# Nanobody mutations at the interface with a Helicobacter IraD/Gp25-like protein

The target is an IraD/Gp25-like domain-containing protein from Helicobacter.

Target sequence: MYQLSIEENIKRILQTTKHTVPLCPNLGLSQDFIDKPLTQATLLQLKDEILEQIALYEPRINAKDISIEAREGILNIFITTQDTLLQINAL

Starting nanobody, numbered sequentially along the chain: QVQLQESGGGLVQPGGSLRLSCAASGSTSGIYGMGWYRQPPGKQREWVATIFDFGEILYADSVKGRFAISRDNAKNTVYLQMNDLKPEDTAVYYCNAYENGAESWGQGTQVTVSS

The two are predicted to dock like this:
Amino acid sequence: MYQLSIEENIKRILQTTKHTVPLCPNLGLSQDFIDKPLTQATLLQLKDEILEQIALYEPRINAKDISIEAREGILNIFITTQDTLLQINAL
Amino acid sequence: QVQLQESGGGLVQPGGSLRLSCAASGSTSGIYGMGWYRQPPGKQREWVATIFDFGEILYADSVKGRFAISRDNAKNTVYLQMNDLKPEDTAVYYCNAYENGAESWGQGTQVTVSS
């Protein structure tokens, strides 16, 4: 396989926890979100971290905004660009 | 299984308005959001607008300020109000619905903006 699709790579990023991949410790989301209640402040932090991760590890897109709704342990994540909406079902 | 039926397409002059409707039927309780995409002649399908049942509304930059998406929960129907239409808005408009693990699509309605 040459390369993951954009959606596959973003899904990999969202499923990775920082410091669990020895050769790429900055890949993934921080442990701060594990087992924490999803408050509005936590959702804003998660949005910011997802945008940072995409900027670092998925340069094929220019993400402008992230929409997140957590429902019964499922994160519904929508990533907007200027004229594209990417849906990622993670976690 | 969800079925989506679009209506309201037609021929309109530049600067005109149309209102598209998309009625959802079948097993609709799992729908998280509904929206509109369009396929201009000879081009790939592009996103237009999405409304989520958790309240957020998103627009593509090319339609922001001219198009308005809304929902009637009692009828499981989503509307797209299209104002100040331009020739580049000519496309087949498709309704979609987001479900856990799936998307559903309508068959499309033609919008033609021409003098």
């Amino acid at each position: 396989m040459y390369q993951l699709s954009i959606e596959e790579n973003i899904k990999r990023i969202l499923q990775t926890t920082k410091h669990t991949v020895p050769l790429c410790p900055n890949l993934g989301l921080s442990q701060d979100f594990i087992d924490k209640p999803l408050t509005q402040a936590t959702l804003l932090q998660l949005k910011d971290e997802i945008l940072e991760q995409i900027a670092l590890y998925e340069p094929r897109i220019n993400a402008k905004d992230i929409s997140i709704e957590a429902r019964e342990g499922i994160l519904n994540i929508f990533i907007t660009t200027q004229d594209t909406l990417l849906q990622i079902n993670a976690l | 299984q969800v079925q989506l039926q679009e209506s309201g397409g037609g021929l309109v002059q530049p600067g005109g308005s149309l209102r598209l409707s998309c009625a959802a039927s079948g097993s609709t309780s799992g729908i998280y959001g509904m929206g509109w995409y369009r396929q201009p002649p000879g081009k790939q399908r592009e996103w237009v607008a999405t409304i989520f049942d958790f309240g957020e509304i998103l627009y593509a930059d090319s339609v922001k300020g001219r198009f308005a998406i809304s929902r009637d929960n009692a009828k499981n129907t989503v509307y797209l109000q299209m104002n100040d239409l331009k020739p580049e808005d000519t496309a087949v408009y498709y309704c979609n619905a987001y479900e856990n693990g799936a998307e559903s699509w309508g068959q499309g309605t033609q919008v033609t903006v021409s003098s």

All structures and binding outcomes described here come from a structure prediction model rather than from measurement.

## CDR1 and CDR2 at target Phe78 and Arg71

The mutation p.Phe52Gln replaces a CDR2 ring that rests against target Phe78 in the starting design, the initial baseline. The variant is predicted to bind worse and is set aside. It cannot be placed reliably on the target, so its contacts are uncertain, but a polar amide is plausibly a poor substitute for a hydrophobic group beside Phe78.

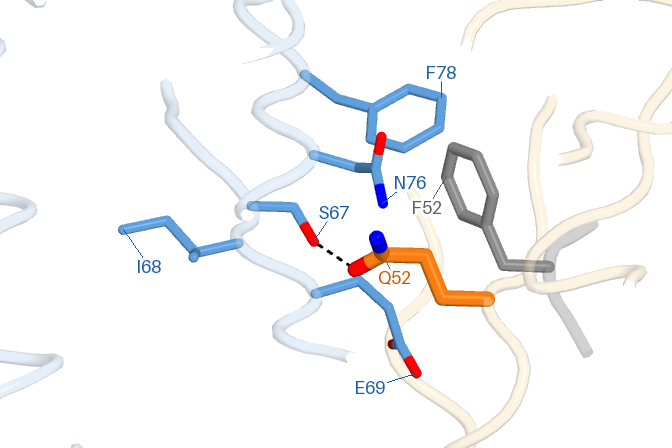
Close-up of p.Phe52Gln, with the old side chain in gray, the new one in orange and target residues, including Ser67, Glu69 and Phe78, in blue. Each close-up shows one of several predicted models, with close polar atoms joined by dashes; the discussion ignores those that don't recur across predictions.

At the same position, p.Phe52Tyr keeps the ring that meets target Phe78 and adds a hydroxyl. This mutation is predicted to be damaging, and Phe52 stays. The modelled complex is again unreliable, although the result suggests that aromatic character is not enough and that a polar tip is unwelcome here.

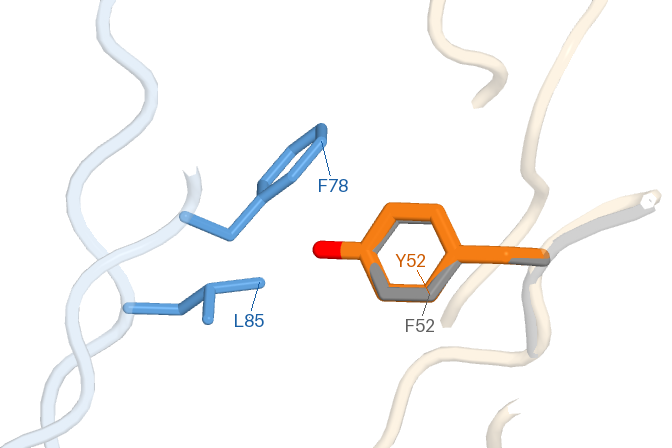
The p.Phe52Tyr variant laid onto the baseline pose, with target Phe78 and Leu85.

In CDR1, p.Tyr32Asp exchanges a ring lying against target Arg71 for a short acidic side chain. It is predicted to be tolerated, without a gain, and is not adopted. Aspartate could in principle pair with the arginine, but the variant's placement is too uncertain to show whether it does.

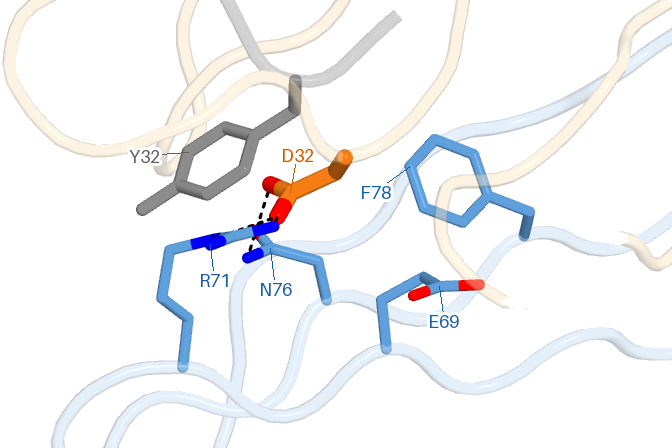
The p.Tyr32Asp site with target Glu69, Arg71, Asn76 and Phe78.

The CDR2 mutation p.Asp53Tyr removes a carboxylate that forms a salt bridge with target Arg71. The variant is predicted to bind better and becomes the baseline. Tyr53 lies against Arg71, which now also forms hydrogen bonds with the backbone of binder Ser29 and Ile31, while framework Trp47 reaches target Thr80. Binder Glu56 is no longer close to the like-charged target Asp65. In exchange, binder Phe54 loses contact with target Glu69, and binder Asp61 loses its backbone hydrogen bond to target Gln82. An aromatic ring offers arginine a broad surface, and may here hold it where the CDR1 backbone can engage it.

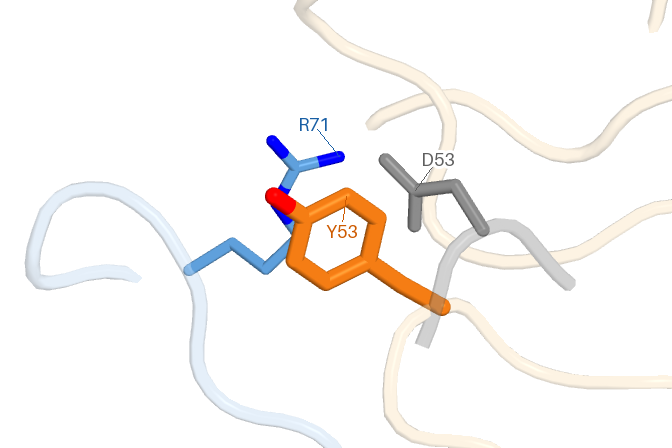
The p.Asp53Tyr site with target Arg71.

## The CDR3 edge and the loops around target Arg71

In CDR3, p.Glu103His alters a residue that only grazes target Gln87. The mutation is predicted to be damaging and is dropped. No dependable arrangement of the complex emerges, and the marginal contact of the original glutamate does not explain the loss.

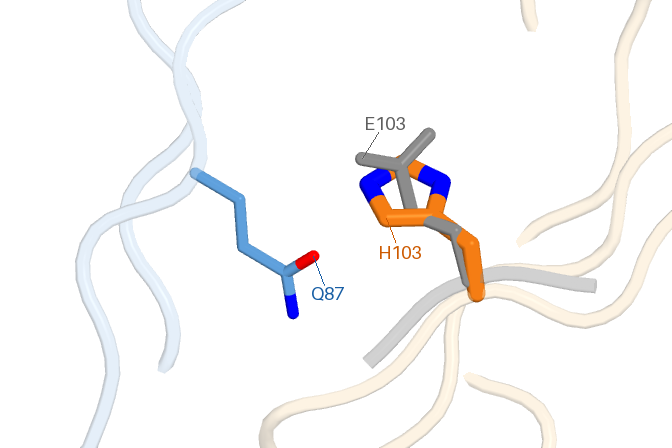
The p.Glu103His site with target Gln87.

The mutation p.Gly30Thr adds a small branched side chain to CDR1, where glycine makes only slight contact with target Arg71. Predicted binding is about the same, so the baseline keeps Gly30. Threonine likewise just brushes Arg71, and elsewhere binder Asn100 gains a hydrogen bond to target Asn89. Position 30 probably lies too near the rim for this addition to matter.

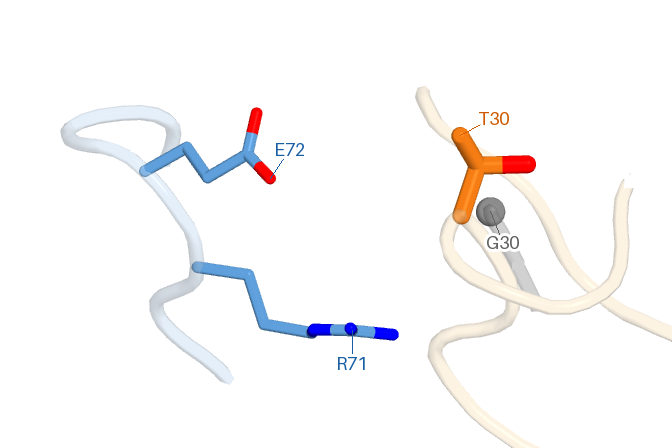
The p.Gly30Thr site with target Arg71 and Glu72.

With p.Tyr32Met, a flexible, nonpolar chain replaces a CDR1 tyrosine that in this baseline touches target Glu69, Arg71, Asn76 and Phe78. The tyrosine also forms hydrogen bonds with Asn76 and the backbone of target Ile74. The change is predicted to be tolerated but is not carried forward. Met32 retains contact with Arg71 and Asn76 without the hydrogen bonds, and binder Asp61 regains its backbone bond to target Gln82. The tyrosine's extensive contacts thus seem to contribute less than their appearance suggests.

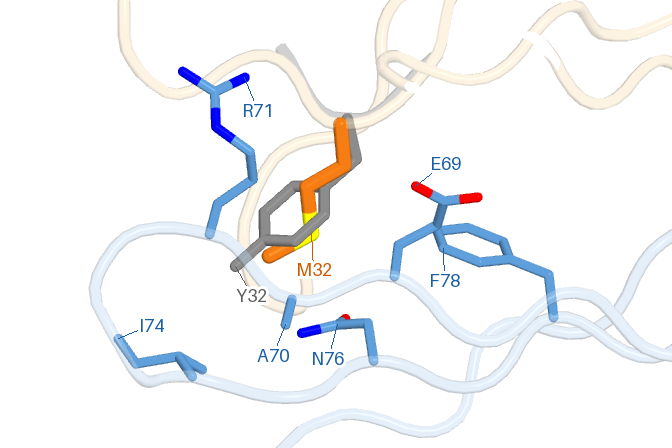
The p.Tyr32Met site with target Glu69, Arg71, Ile74, Asn76 and Phe78.

The neighbouring mutation p.Ile31Lys introduces a positive charge at a CDR1 residue whose backbone forms a hydrogen bond with target Arg71. This variant is predicted to bind far worse and is discarded. Its position on the target is unresolved, so repulsion between the lysine and Arg71 is a reasonable explanation that the structure cannot confirm.

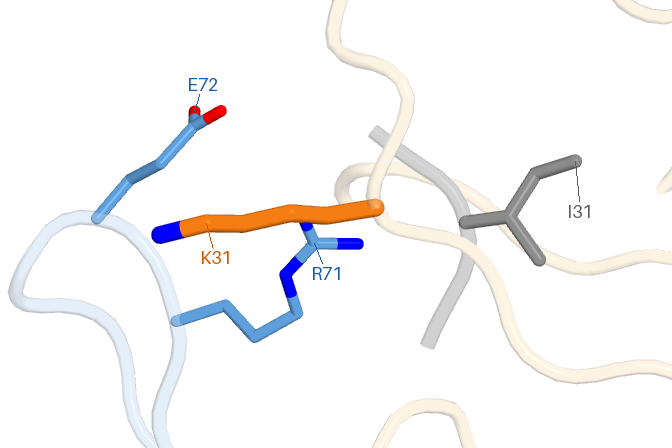
The p.Ile31Lys variant laid onto the baseline pose, with target Arg71 and Glu72.

In CDR2, p.Tyr53Asn trades the ring resting on target Arg71 for a small neutral amide. The mutation is predicted to be damaging, and Tyr53 is retained. The new contacts cannot be read with confidence. Since asparagine is also uncharged, the earlier benefit of tyrosine probably comes from its ring and not merely from removing the charge of aspartate.

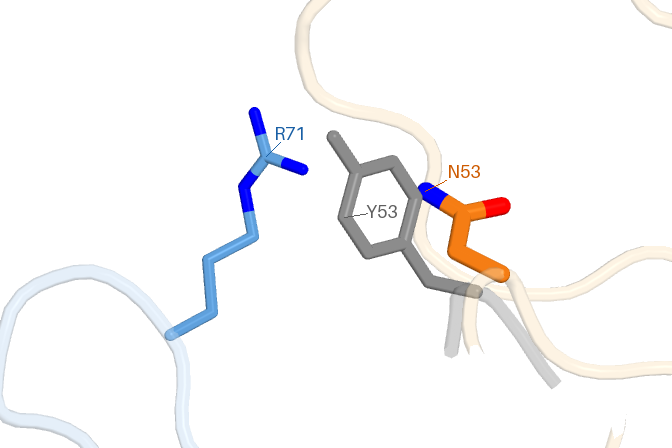
The p.Tyr53Asn site with target Arg71.

## The target strand carrying Glu69 and Arg71

The mutation p.Phe52Leu places a smaller aliphatic side chain in CDR2, where the baseline phenylalanine contacts target Ser67, Glu69 and Phe78. It is predicted to be advantageous and joins p.Asp53Tyr in the baseline. Leu52 keeps the Glu69 and Phe78 contacts. Binder Phe54 now rests against Glu69 and bonds to it through its backbone, and framework Tyr37 gains a hydrogen bond to target Thr84. Binder Tyr32, meanwhile, loses contact with target Glu69 and Phe78, along with its hydrogen bond to target Asn76. Leucine may preserve the hydrophobic contact while letting CDR2 settle closer to the strand.

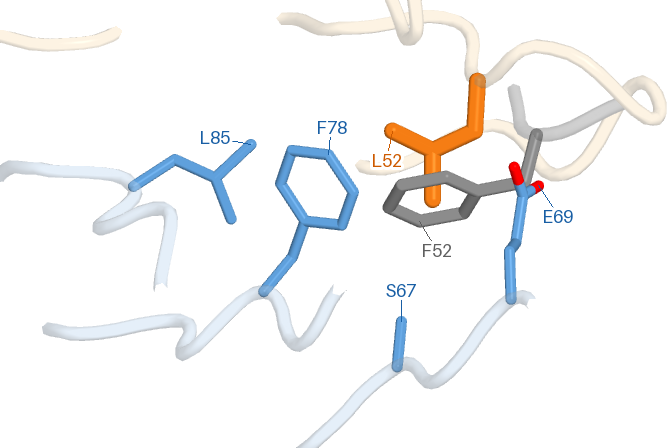
The p.Phe52Leu site with target Ser67, Glu69, Phe78 and Leu85.

The mutation p.Tyr53Arg replaces a CDR2 residue that lies against target Arg71 and now also makes a backbone hydrogen bond to target Glu69. It is predicted to be severely damaging and is not kept. Arg53 forms a salt bridge with Glu69 and a hydrogen bond to the backbone of target Ala70, but sits directly against the positive Arg71. Hydrogen bonds from binder Ile31, Tyr37 and Trp47 to target Arg71, Thr84 and Asp83, respectively, disappear, and binder Glu56 again approaches target Asp65. Repulsion and these wider losses probably outweigh the new salt bridge.

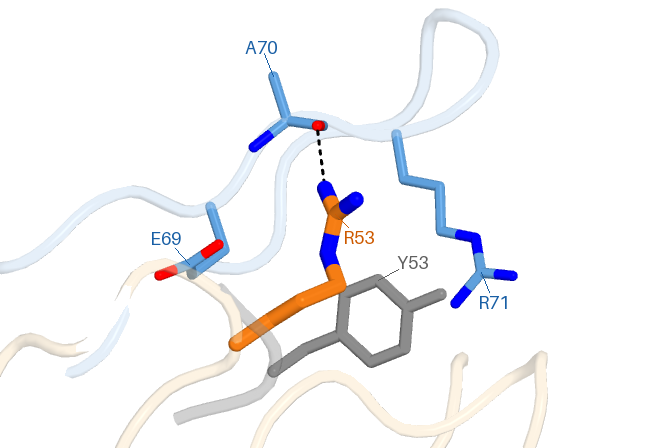
The p.Tyr53Arg site with target Glu69, Ala70 and Arg71.

In CDR1, p.Ile31Thr puts a smaller, more polar side chain on the residue whose backbone bonds to target Arg71. The substitution is predicted to be tolerated, leaving the baseline as it is. Thr31 preserves that hydrogen bond. Set beside the lysine result, this suggests that the position works through its backbone and accepts a neutral, branched replacement more readily than a long, positive one.

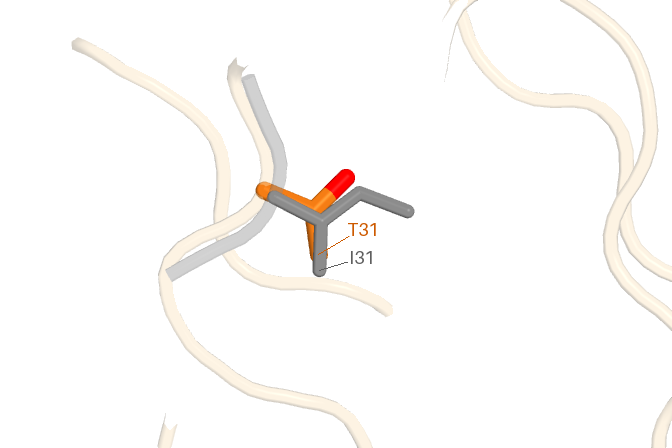
The p.Ile31Thr site, with no target residue close enough to be drawn.

The mutation p.Phe54Trp enlarges a CDR2 residue that touches target Glu69 and bonds to it through the backbone. The variant is predicted to bind much worse, so Phe54 remains. Trp54 reaches target Asn76 and Phe78 as well as Glu69, but the backbone hydrogen bond is gone and binder Leu52 no longer touches Glu69. The bulky indole appears to gain its wider contact by disturbing the fit of the loop along the strand.

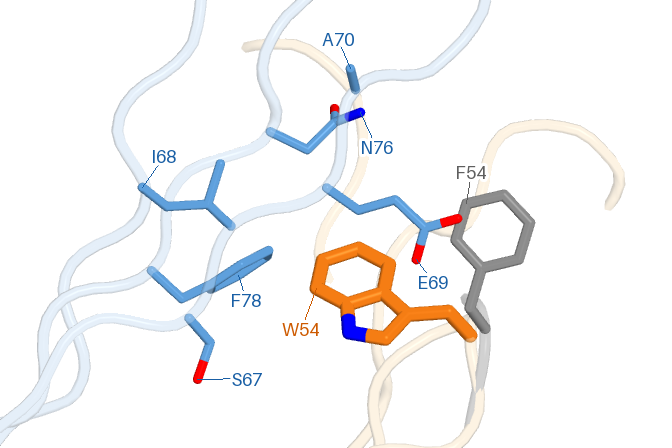
The p.Phe54Trp site with target Ser67, Glu69, Asn76 and Phe78.

## The target surface around Phe78, Leu85 and Gln87

In CDR3, p.Tyr98Met replaces a tyrosine that lies across target Phe78, Leu85 and Gln87 and forms a hydrogen bond with the Leu85 backbone. Binding is predicted to be worse, and the mutation is dropped. Methionine touches the same residues but does not make that bond. Framework Tyr37 also loses its hydrogen bonds to target Thr84 and the Leu85 backbone, and binder Leu58 leaves Leu85. Renewed contact between binder Asp61 and target Gln82 evidently does not compensate. The tyrosine may anchor this whole patch.

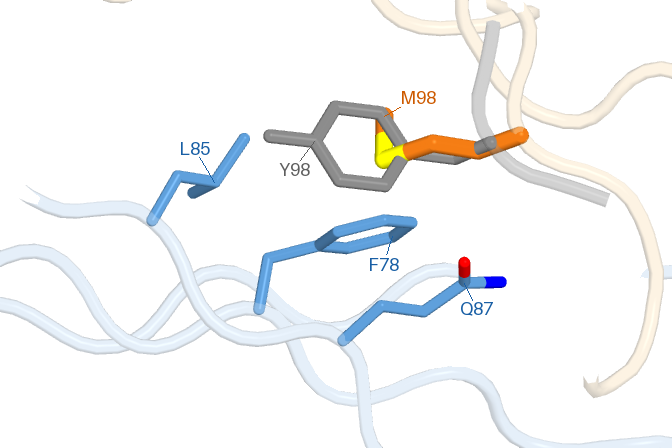
The p.Tyr98Met site with target Phe78, Leu85 and Gln87.

The mutation p.Leu52Ile moves the branch point of the CDR2 side chain that contacts target Glu69 and Phe78. It is predicted to be strongly damaging, and the baseline keeps leucine. The model gives no trustworthy placement from which to read contacts. Because the isomers match in size and are both hydrophobic, shape is the likely cause, with branching next to the backbone fitting poorly here.

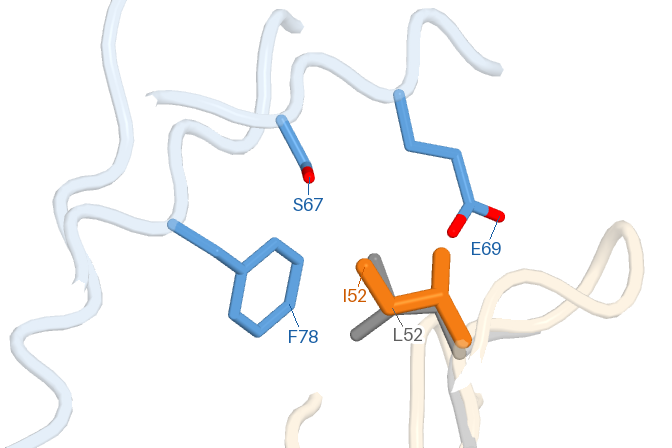
The p.Leu52Ile site with target Ser67, Glu69 and Phe78.

With p.Tyr98Leu, a shorter aliphatic group replaces the CDR3 ring that spans target Phe78, Leu85 and Gln87 and bonds to the Leu85 backbone. This variant is predicted to bind worse and is set aside. Leu98 only skims those residues. As with methionine, binder Tyr37 loses its hydrogen bonds and binder Asp61 returns to target Gln82, while binder Leu58 shifts from target Leu85 to Thr80. Together, the replacements suggest that hydrophobicity cannot stand in for the reach and hydroxyl of tyrosine.

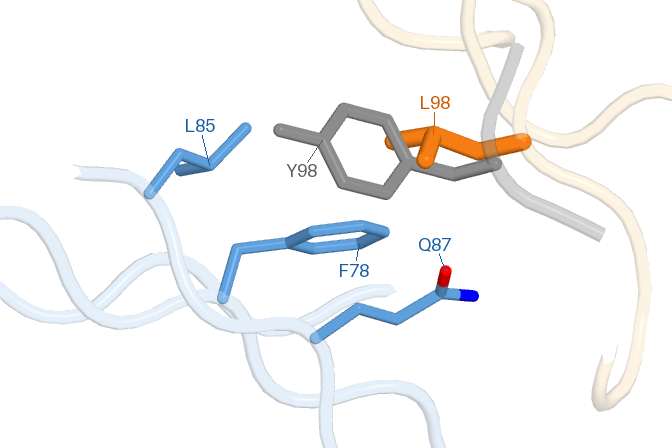
The p.Tyr98Leu site with target Phe78, Leu85 and Gln87.

The CDR1 mutation p.Tyr32Asp is now made in the baseline carrying Leu52 and Tyr53, where Tyr32 touches target Arg71 and Asn76. It is predicted to be advantageous and is carried forward. Asp32 forms a salt bridge with Arg71 and hydrogen bonds with target Asn76 and Gln87. In CDR3, the backbone of Gly101 switches its hydrogen bond from target Asn89 to Gln87, which loses its bond to binder Glu99. Framework Tyr37 also comes to rest against target Thr84. A carboxylate seems well matched to this cluster of hydrogen bond donors. The same mutation is neutral in the starting design, so its benefit probably depends on one or both CDR2 changes.

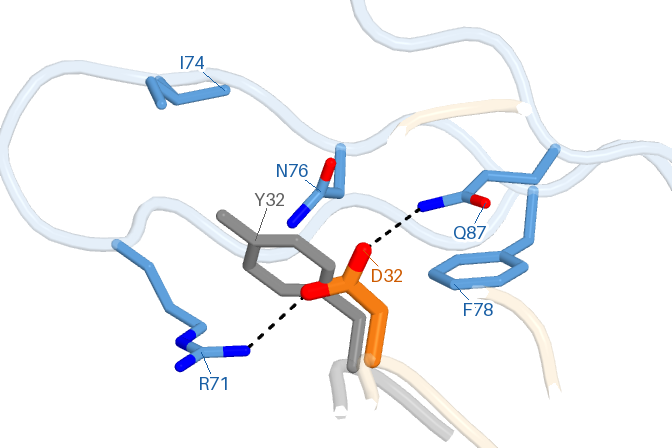
The p.Tyr32Asp site with target Arg71, Ile74, Asn76, Phe78 and Gln87.

The mutation p.Leu52Val shortens the CDR2 side chain lying against target Glu69 and Phe78. The variant is predicted to bind worse and is not adopted. Val52 still touches both residues, and there are new contacts elsewhere, such as binder Leu58 with target Thr80. However, binder Ile31, Asp32 and Tyr37 lose hydrogen bonds to target Arg71, Gln87 and Thr84, respectively. Like isoleucine, valine branches next to the backbone, which may shift the nanobody enough to break bonds some distance away.

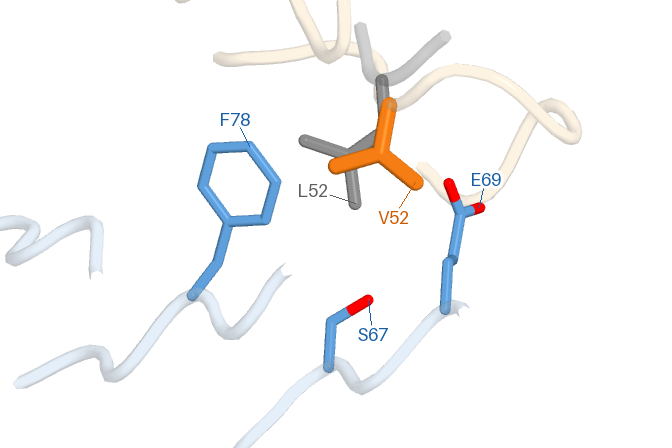
The p.Leu52Val site with target Ser67, Glu69 and Phe78.

## The interface as a whole

The best design combines p.Tyr32Asp, p.Phe52Leu and p.Asp53Tyr. It is predicted to bind far better than the starting nanobody, and its interface is modelled with moderate confidence.

Final nanobody: QVQLQESGGGLVQPGGSLRLSCAASGSTSGIDGMGWYRQPPGKQREWVATILYFGEILYADSVKGRFAISRDNAKNTVYLQMNDLKPEDTAVYYCNAYENGAESWGQGTQVTVSS

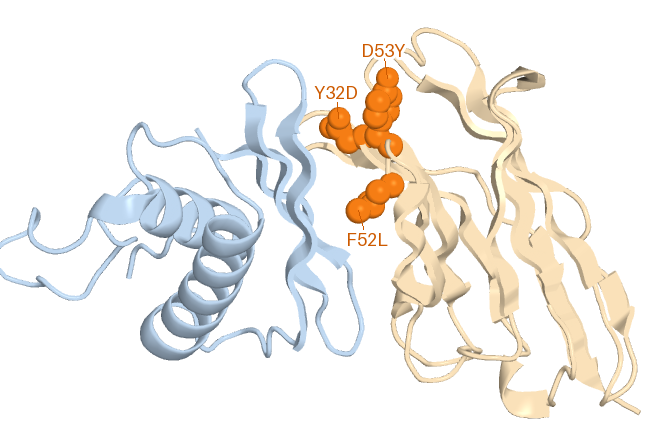
The whole final complex, with the target in pale blue, the binder in pale orange and the side chains that differ from the start as orange spheres.

The predictions favor a binder that surrounds target Arg71 with complementary groups: an aromatic ring at binder position 53, the backbone of position 31 and, once Leu52 and Tyr53 are present, aspartate at position 32. Against target Glu69 and Phe78, they favor leucine at binder position 52, with phenylalanine at 54 bonding to Glu69 through its backbone. Tyrosine is preferred at binder position 98, where it covers target Phe78, Leu85 and Gln87 and bonds to the target backbone. Framework Tyr37 and Trp47, with CDR2 Thr50 and Leu58, complete the modelled patch around target Thr84 and Leu85, although no variant tests them. Threonine is tolerated at binder position 30 or 31 without benefit.

On the binder, the predictions argue against positive charge at positions 31 and 53, polar side chains or branching next to the backbone at 52, asparagine at 53, tryptophan at 54, methionine or leucine at 98, and histidine at 103. Throughout, they favor side chains that suit the surrounding charges and hydrogen bond network over those that simply add local contacts.